Target, a phosphopantetheine-binding protein (possibly a single domain of it): MDETMQVIHRYIMSRDDDLKEEVGLDDDLFASGILDSMGLLGLVSHLEDVYQTNIDLSEIDIDKISTIRKISLELVPTTSAE

Starting binder, a nanobody (VHH): EVQLVESGGGLVQAGGFLRLSCELRGSSFSVYDMAWFRQAPGKEREFVAGMSRRTYYGEFVKGRFTISRDNAKSTVYLQMSSLKPEDTAIYFCARVAMEIPGTILRLSYYWGRGTQVTVSS

In silico complex, binder last:
């Protein structure tokens, strides 16, 4: 699990309403109810702060952000600066 | 028609506390996700706290602010403590809706008019 996925995973596991089960990197976050509109906003705010960037969620394909792995690839800048 | 009415802002000294309230009118409250944002002059509106089945906080306010709600009063609260001058801003209540037409995510916000919080040093 790379650093970006660890940041996202740690945020999800550390919410105020503690999760009892480990969330997998490829588990569907929206279908499972782990992430909802408010959780997505909180996560994005956290990532914007950690990575000092702006993340635009308007018109994004939900299938591209449905898992921790996908979020790390779609919403977070890569170290290769692409 | 949905209306959000914020209250509880004001002038407070550093280290002080305030409780902001946001009443949702014209619709059932228990089915909506609610959030607080703030905007200081010349800055972008930023996420402060949000509540659905779980609570979420912006990194800068963790530990000092608490979001809660009272469904019987259709009201969400933001309890602020240990206030600092950098917390000075207009605080906005919002109802947040997530829509997925086809596969495209759309976040819709219904904003209140805001309430001013001013923290003096």
């Amino acid at each position: 699990m790379d650093e970006t996925m660890q940041v996202i995973h740690r945020y999800i596991m550390s919410r105020d309403d503690d999760l009892k089960e480990e969330v997998g990197l490829d588990d569907d976050l929206f279908a499972s109810g782990i992430l909802d509109s408010m959780g997505l906003l909180g996560l994005v705010s956290h990532l914007e702060d950690v990575y000092q960037t702006n993340i635009d969620l308007s018109e994004i394909d939900i299938d591209k952000i449905s898992t921790i792995r996908k979020i790390s690839l779609e919403l977070v800048p890569t170290t290769s600066a692409e | 028609e949905v209306q959000l009415v914020e209250s509880g802002g004001g002038l407070v000294q550093a280290g002080g506390f305030l409780r902001l309230s946001c009443e949702l009118r014209g619709s059932s409250f228990s089915v909506y996700d609610m959030a607080w944002f703030r905007q200081a002059p010349g800055k972008e509106r930023e996420f402060v706290a949000g509540m659905s089945r779980r609570t979420y906080y912006g990194e800068f306010v963790k530990g000092r602010f608490t979001i809660s709600r009272d469904n019987a009063k259709s009201t969400v609260y933001l309890q602020m403590s240990s206030l600092k001058p950098e917390d000075t801003a207009i605080y906005f209540c919002a109802r947040v809706a997530m829509e997925i037409p086809g596969t495209i995510l759309r976040l819709s916000y219904y904003w209140g008019r805001g309430t001013q919080v001013t923290v003096s040093s």

The site centres on a helical stretch of the target, from S37 to D49, with M38 and L41 as its main nonpolar side chains. It is flanked by D16, D18 and D36, and by a largely loop segment from L57 to I62. The binder covers the centre with its CDRs and framework residue F47, while CDR3 also runs along I60 to I62. Residues are numbered sequentially along each chain. All structures and effects here are computed, and none comes from experiment. Each round edits the parent sequence, meaning the best design so far.

Round 1 tests I100V, and the predicted call is essentially no change in binding. Both side chains at this CDR3 position rest against target I62, so the extra carbon of isoleucine appears dispensable. The parent sequence stays.

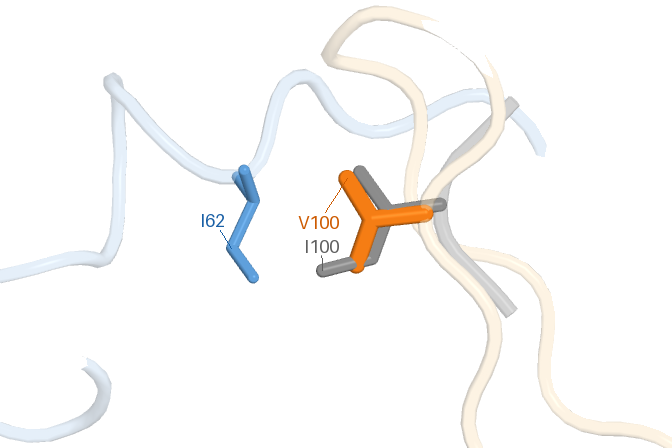
I100V beside target I62, with the old side chain gray, the new one orange and target residues blue. The close-ups each come from a single predicted structure, whose polar contacts are dashed; the text counts only contacts that most of the models share.

If T103Q/I104V/Y109F is made in round 2, the binder is expected to bind about equally well. In CDR3, Q103 loses the hydrogen bond to target D61 but keeps the backbone pairing with target I62. V104 touches target E59 but no longer D61, and F109 meets target L41 as tyrosine did. These side-chain details seem to matter little, and the edits are not kept.

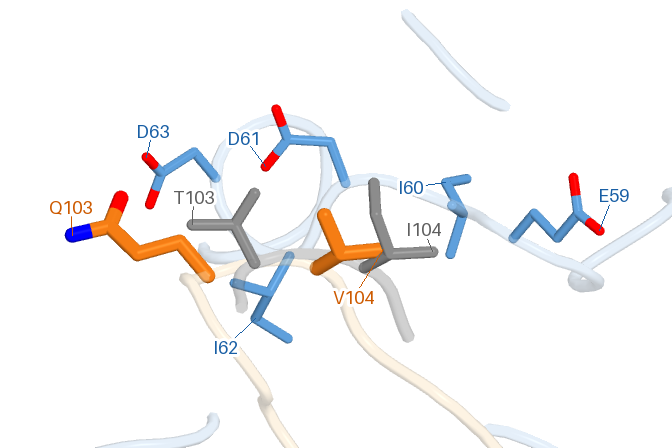
T103Q and I104V with target residues E59 to D63.

In round 3, M34Y/S52R/E59R weakens predicted binding and is discarded. In the parent sequence, M34 of CDR1 only grazes target M38. In CDR2, S52 hydrogen-bonds to target D36 and touches M38, and binder E59 hydrogen-bonds to target H46. The variant has no reliable pose, so crowding by the larger side chains is plausible but cannot be assigned to one edit.

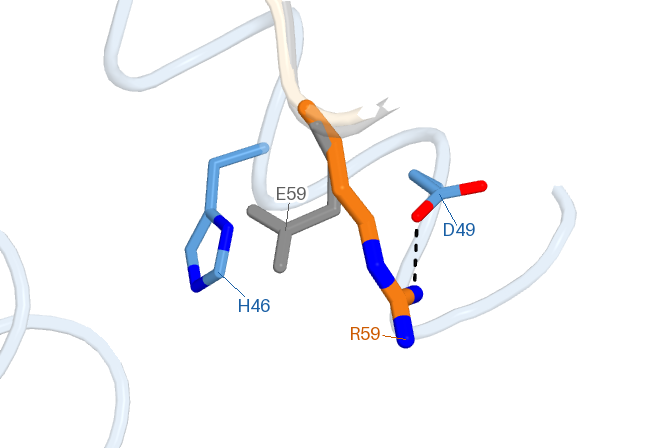
E59R with target H46 and D49.

Round 4 examines I104Y, with a predicted call of about the same binding. Isoleucine lies against target E59 and D61, whereas tyrosine only brushes that loop. This again suggests that side chain 104 contributes little, and the parent sequence is unchanged.

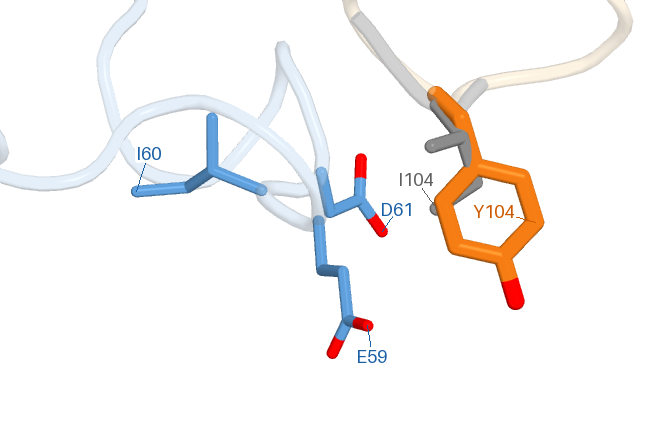
I104Y with target E59, I60 and D61.

With L105D in round 5, the binder is expected to bind better. Leucine contacts target I60 and I62 and pairs its backbone with I60, while aspartate contacts I62 and pairs with that backbone instead. Binder F37 and L107 gain contact with target L41 and S37, respectively, and the backbone of binder E59 bonds to target S45. Meanwhile F47 loses target S45, I100 loses I62, and T103 loses its bond to D61. Aspartate is no obvious partner for isoleucine, so the gain may come from this wider resettling. The edit is carried forward.

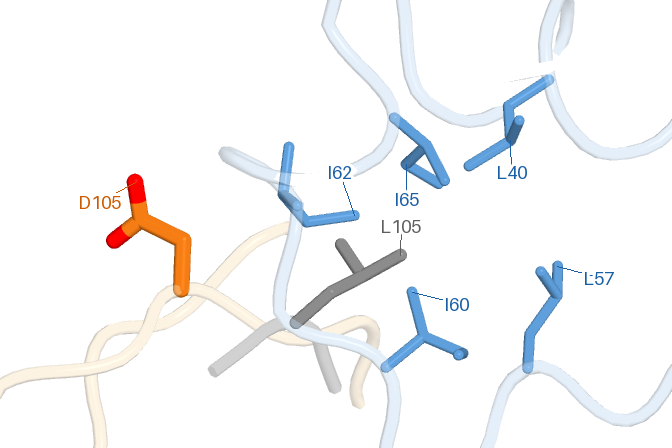
L105D with target L40, L57, I60, I62 and I65.

In round 6, A35V/Y56F/E59D greatly weakens predicted binding and is dropped. In the parent sequence, A35 of CDR1 sits against target M38, Y56 of CDR2 covers target R15, M38 and G39, and binder E59 reaches target H46 near the like-charged D49. No dependable pose emerges. Valine may crowd M38, or the shorter acid may miss H46, but the effects are not separable.

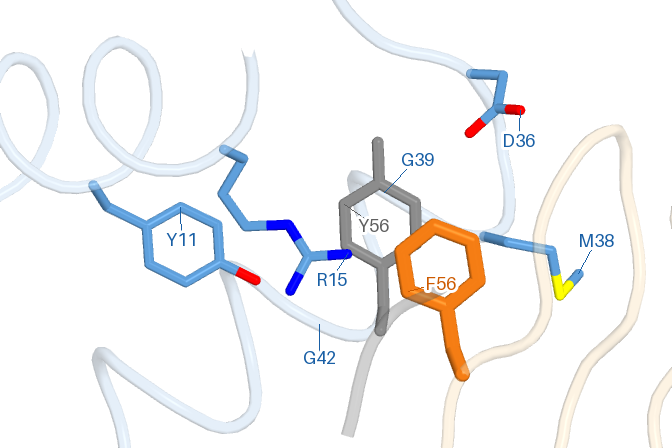
Y56F with nearby target residues, including R15, M38 and G39.

Round 7 tests M51L/R54L, and the predicted call is enhanced binding. In CDR2, position 51 only skims target M38 before and after. L54 keeps contact with target D16 but gives up arginine's salt bridges to D16 and D18 and its bond to the R15 backbone. In CDR3, the V96 backbone gains a hydrogen bond to target S37, and L107 reaches target L57. The salt bridges from position 54 thus appear dispensable, though neither edit can be credited alone. Both enter the parent sequence.

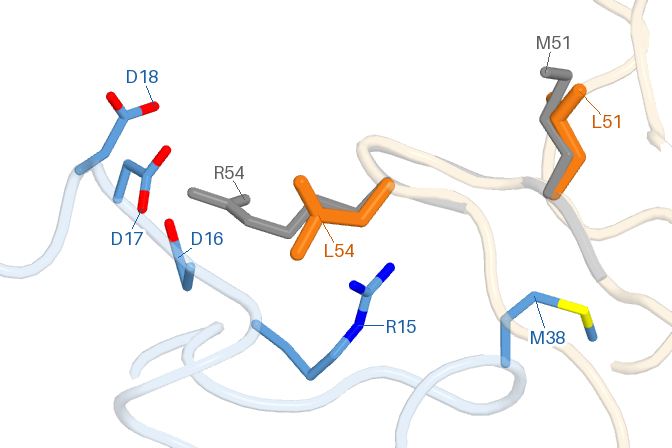
R54L and M51L with target R15 to D18 and M38.

If D33I/L54W/V96A is made in round 8, the binder is expected to bind far worse. The edits remove a CDR1 acid near target D36, enlarge the residue touching target D16, and trim the valine that contacts target M38 and L41. Lost nonpolar contact at the centre could contribute, but without a credible pose the cause stays open. None is retained.

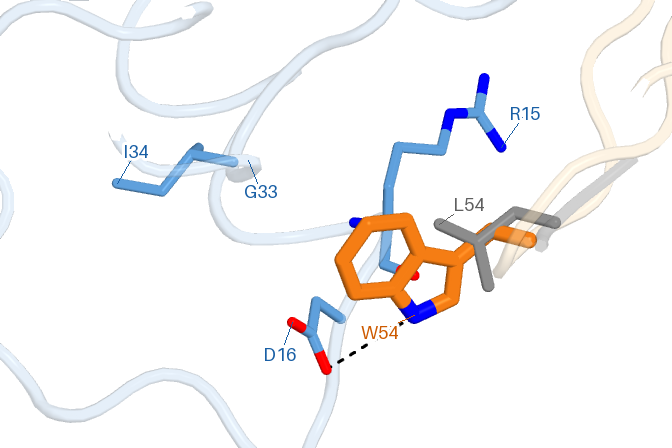
L54W with target R15, D16, G33 and I34.

In round 9, A35L/G50L/D105Y sharply weakens predicted binding and is set aside. Binder A35 and G50 both lie by target M38, and D105 lies against target I62. The variant cannot be placed with confidence. Two leucines may overfill the space around M38, although the tyrosine could also be responsible.

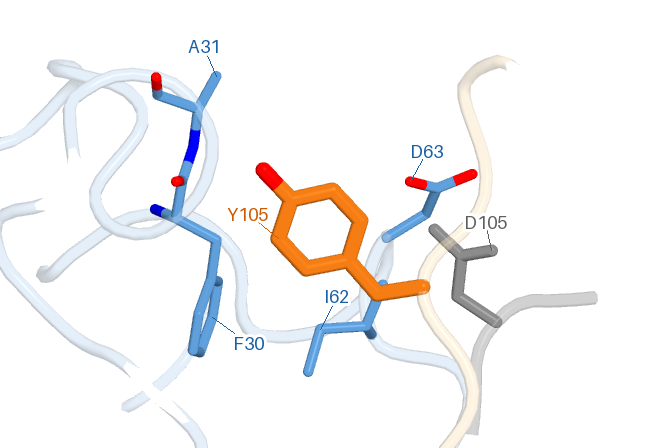
D105Y with target F30, A31, I62 and D63.

Round 10 examines L51M/V96W, with a predicted call of reduced binding. The restored methionine is as marginal to target M38 as leucine. W96 touches target S37, M38 and L41, but the backbone bond to S37 disappears. Binder R53 also loses a salt bridge to target D18, and D105 loses its hold on target I62. The large ring may push the partners apart, and the parent sequence stands.

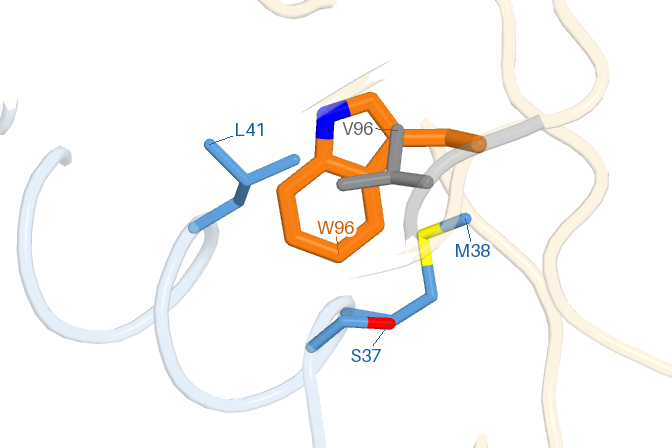
V96W with target S37, M38 and L41.

With Y56K in round 11, the binder is expected to bind far worse. Tyrosine lies over target M38, G39 and G42, whereas lysine finds no lasting contact and the pose shifts. Binder D33 gains a bond to target S37, but R53 loses its salt bridges to D16 and D18, and L54 leaves D16. Glycines leave a flat patch on the helix, which probably suits a ring better than a flexible, charged chain. The edit is not kept.

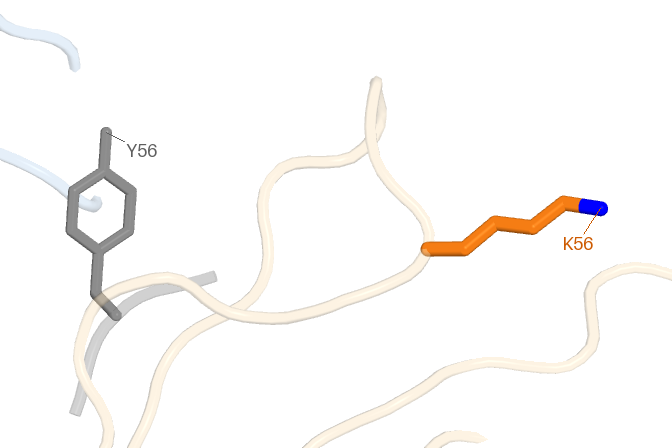
Y56K, with the old binder overlaid on the new pose.

In round 12, V96L weakens predicted binding and is discarded. Leucine keeps target M38 but loses L41 and the backbone bond to S37. Although binder D33 now touches M38, M98 loses target F30 and D36, and R53 loses D18. This single edit suggests that the compact valine fits here better than a longer side chain.

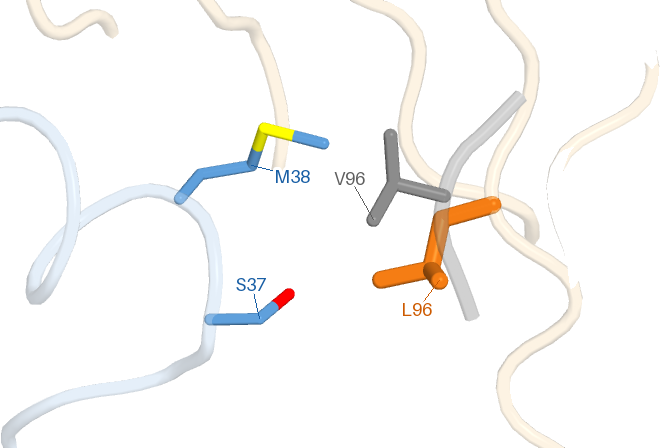
V96L with target S37 and M38, the old binder overlaid on the new pose.

Round 13 tests Y56Q/V96I, and the predicted call is greatly reduced binding. Q56 hydrogen-bonds to target Y11 and touches R15, M38 and G39, but no longer G42. I96, like leucine, keeps only target M38. Binder D33 gains a bond to target S37, while R53 loses D18 and lies near the like-charged target R15. The new hydrogen bonds apparently cannot make up for these losses. Neither edit is adopted.

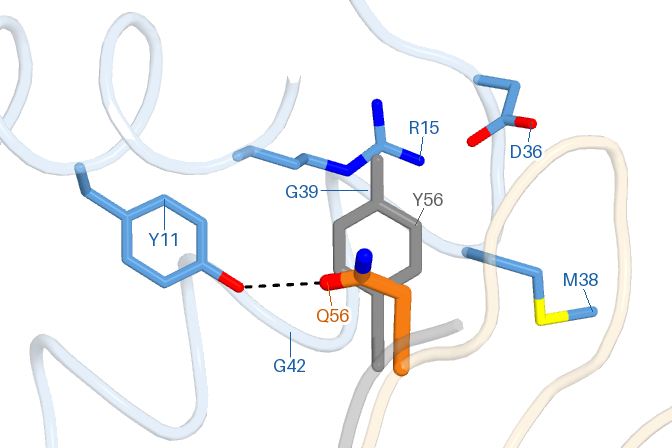
Y56Q with nearby target residues, including Y11, R15, M38, G39 and G42.

If G50P/D105N/L107F is made in round 14, the binder is expected to bind far worse. In the parent sequence, L107 nestles among target S37, L40, L57 and I62, beside the backbone pairing of D105 with I62. Phenylalanine may be too large there, or proline may distort the strand at the start of CDR2. No trustworthy pose is available to decide, and the edits are dropped.

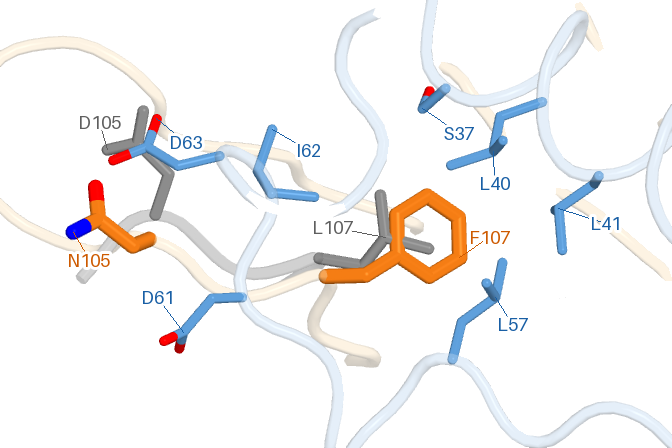
L107F and D105N with nearby target residues, including S37, L40, L57 and I62.

In round 15, R53P greatly weakens predicted binding and is not kept. This CDR2 arginine forms salt bridges with target D16 and D18, whereas proline only grazes target D36. Binder D105 also loses side-chain contact with target I62. Loss of charge pairing is a likely cause, perhaps compounded by backbone strain.

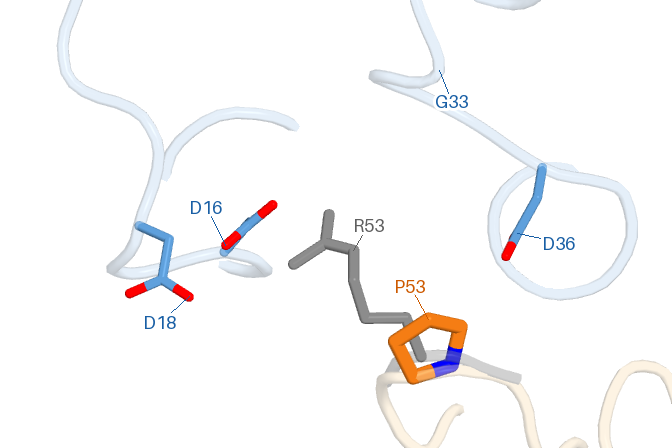
R53P with target D16, D18, G33 and D36.

Round 16 examines A35F/S52A/I104L, with a predicted call of greatly reduced binding. The edits place a ring beside target M38, remove the hydroxyl that bonds to target D36, and reshape a side chain touching target D61. No convincing pose results. The earlier tolerance at position 104 points toward the other two edits, without distinguishing them. The parent sequence stays.

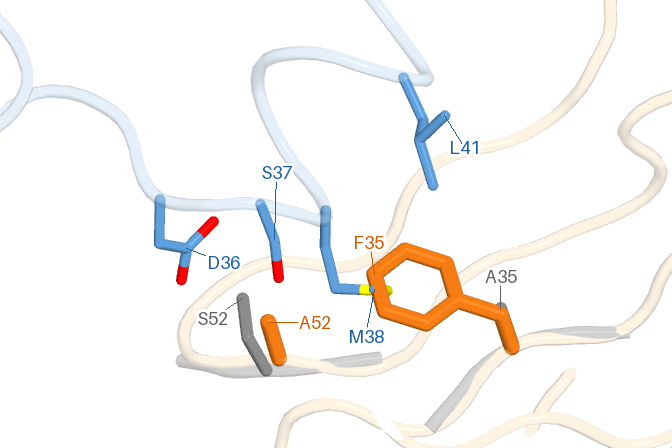
S52A and A35F with target D36, S37, M38 and L41, the variant overlaid on the earlier design's pose.

With R53I in round 17, the binder is expected to bind worse. Isoleucine, like proline, forfeits the salt bridges and hardly reaches target D36. Binder L54 also loses target D16, and V96 loses its bond to target S37. Two uncharged replacements now suggest that this acidic patch favors a positive partner, and arginine is retained.

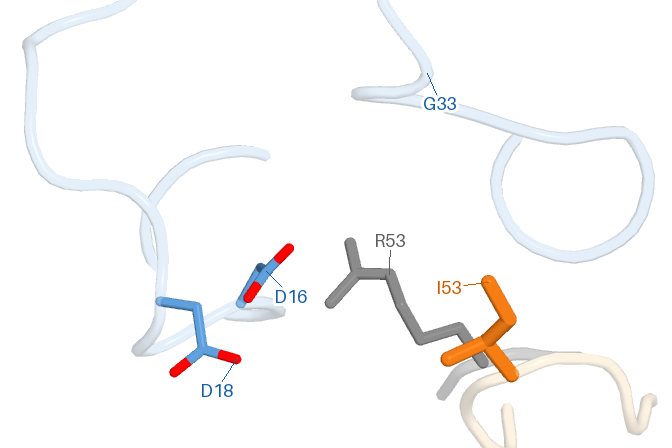
R53I with target D16, D18 and G33.

In round 18, D33E/Y56F leaves predicted binding about as it is. Binder E33 remains near the like-charged target D36, and F56 covers target M38, G39 and G42 just as tyrosine does. The ring therefore seems to matter more than its hydroxyl, which makes Y56F an unlikely sole cause of the loss in round 6. The edits are not carried forward.

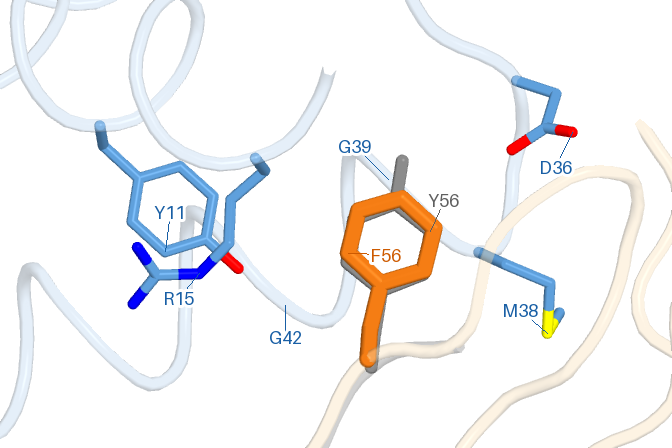
Y56F with nearby target residues, including M38, G39 and G42.

Round 19 tests G58A/E59N/D105L, and the predicted call is enhanced binding. In CDR2, position 58 stays marginal to target S45. N59 hydrogen-bonds to target H46 and D49, replacing an acid that faced a like charge and bonded through its backbone to S45. The restored L105 again contacts target I60 and I62 and pairs with the I60 backbone, while I100 and T103 recover their starting contacts. Binder F37 loses target L41, R53 loses D18, and V96 loses its bond to S37. Relief of repulsion at D49 is a plausible contributor, but no edit is isolated. All are kept.

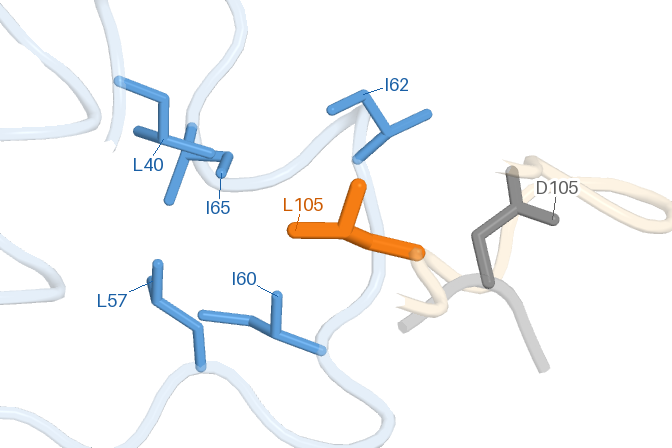
D105L with target L40, L57, I60, I62 and I65, the old binder overlaid on the new pose.

The best design overall differs from the start by M51L/R54L/G58A/E59N. It is predicted to bind far better, with a confidently modelled interface.

Final sequence: EVQLVESGGGLVQAGGFLRLSCELRGSSFSVYDMAWFRQAPGKEREFVAGLSRLTYYANFVKGRFTISRDNAKSTVYLQMSSLKPEDTAIYFCARVAMEIPGTILRLSYYWGRGTQVTVSS

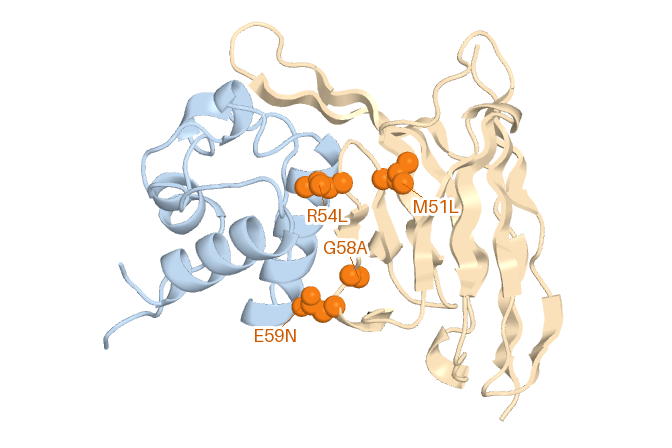
The final complex, with the target pale blue, the binder pale orange and side chains that differ from the start as orange spheres.

The predictions favor a close fit around target M38 and L41, with valine at binder position 96 and an aromatic ring at 56 over target G39 and G42. On the acidic flank, they favor arginine at binder 53 facing target D16, and accept leucine at 54. Binder S52 bonding to target D36, and a neutral amide at binder 59 bonding to target H46 and D49, belong to the best design, though neither is tested alone. CDR3 pairs its backbone with the target's I60 to I62 segment throughout the successive parent sequences, with leucine or aspartate at 105 depending on context, and tolerates modest changes at 100, 103, 104 and 109.

The predictions disfavor larger side chains at binder 96, loss of the ring at 56 and loss of the positive charge at 53. Added bulk at binder 35 and 50, beside target M38, also looks best avoided, although that evidence comes only from combined edits.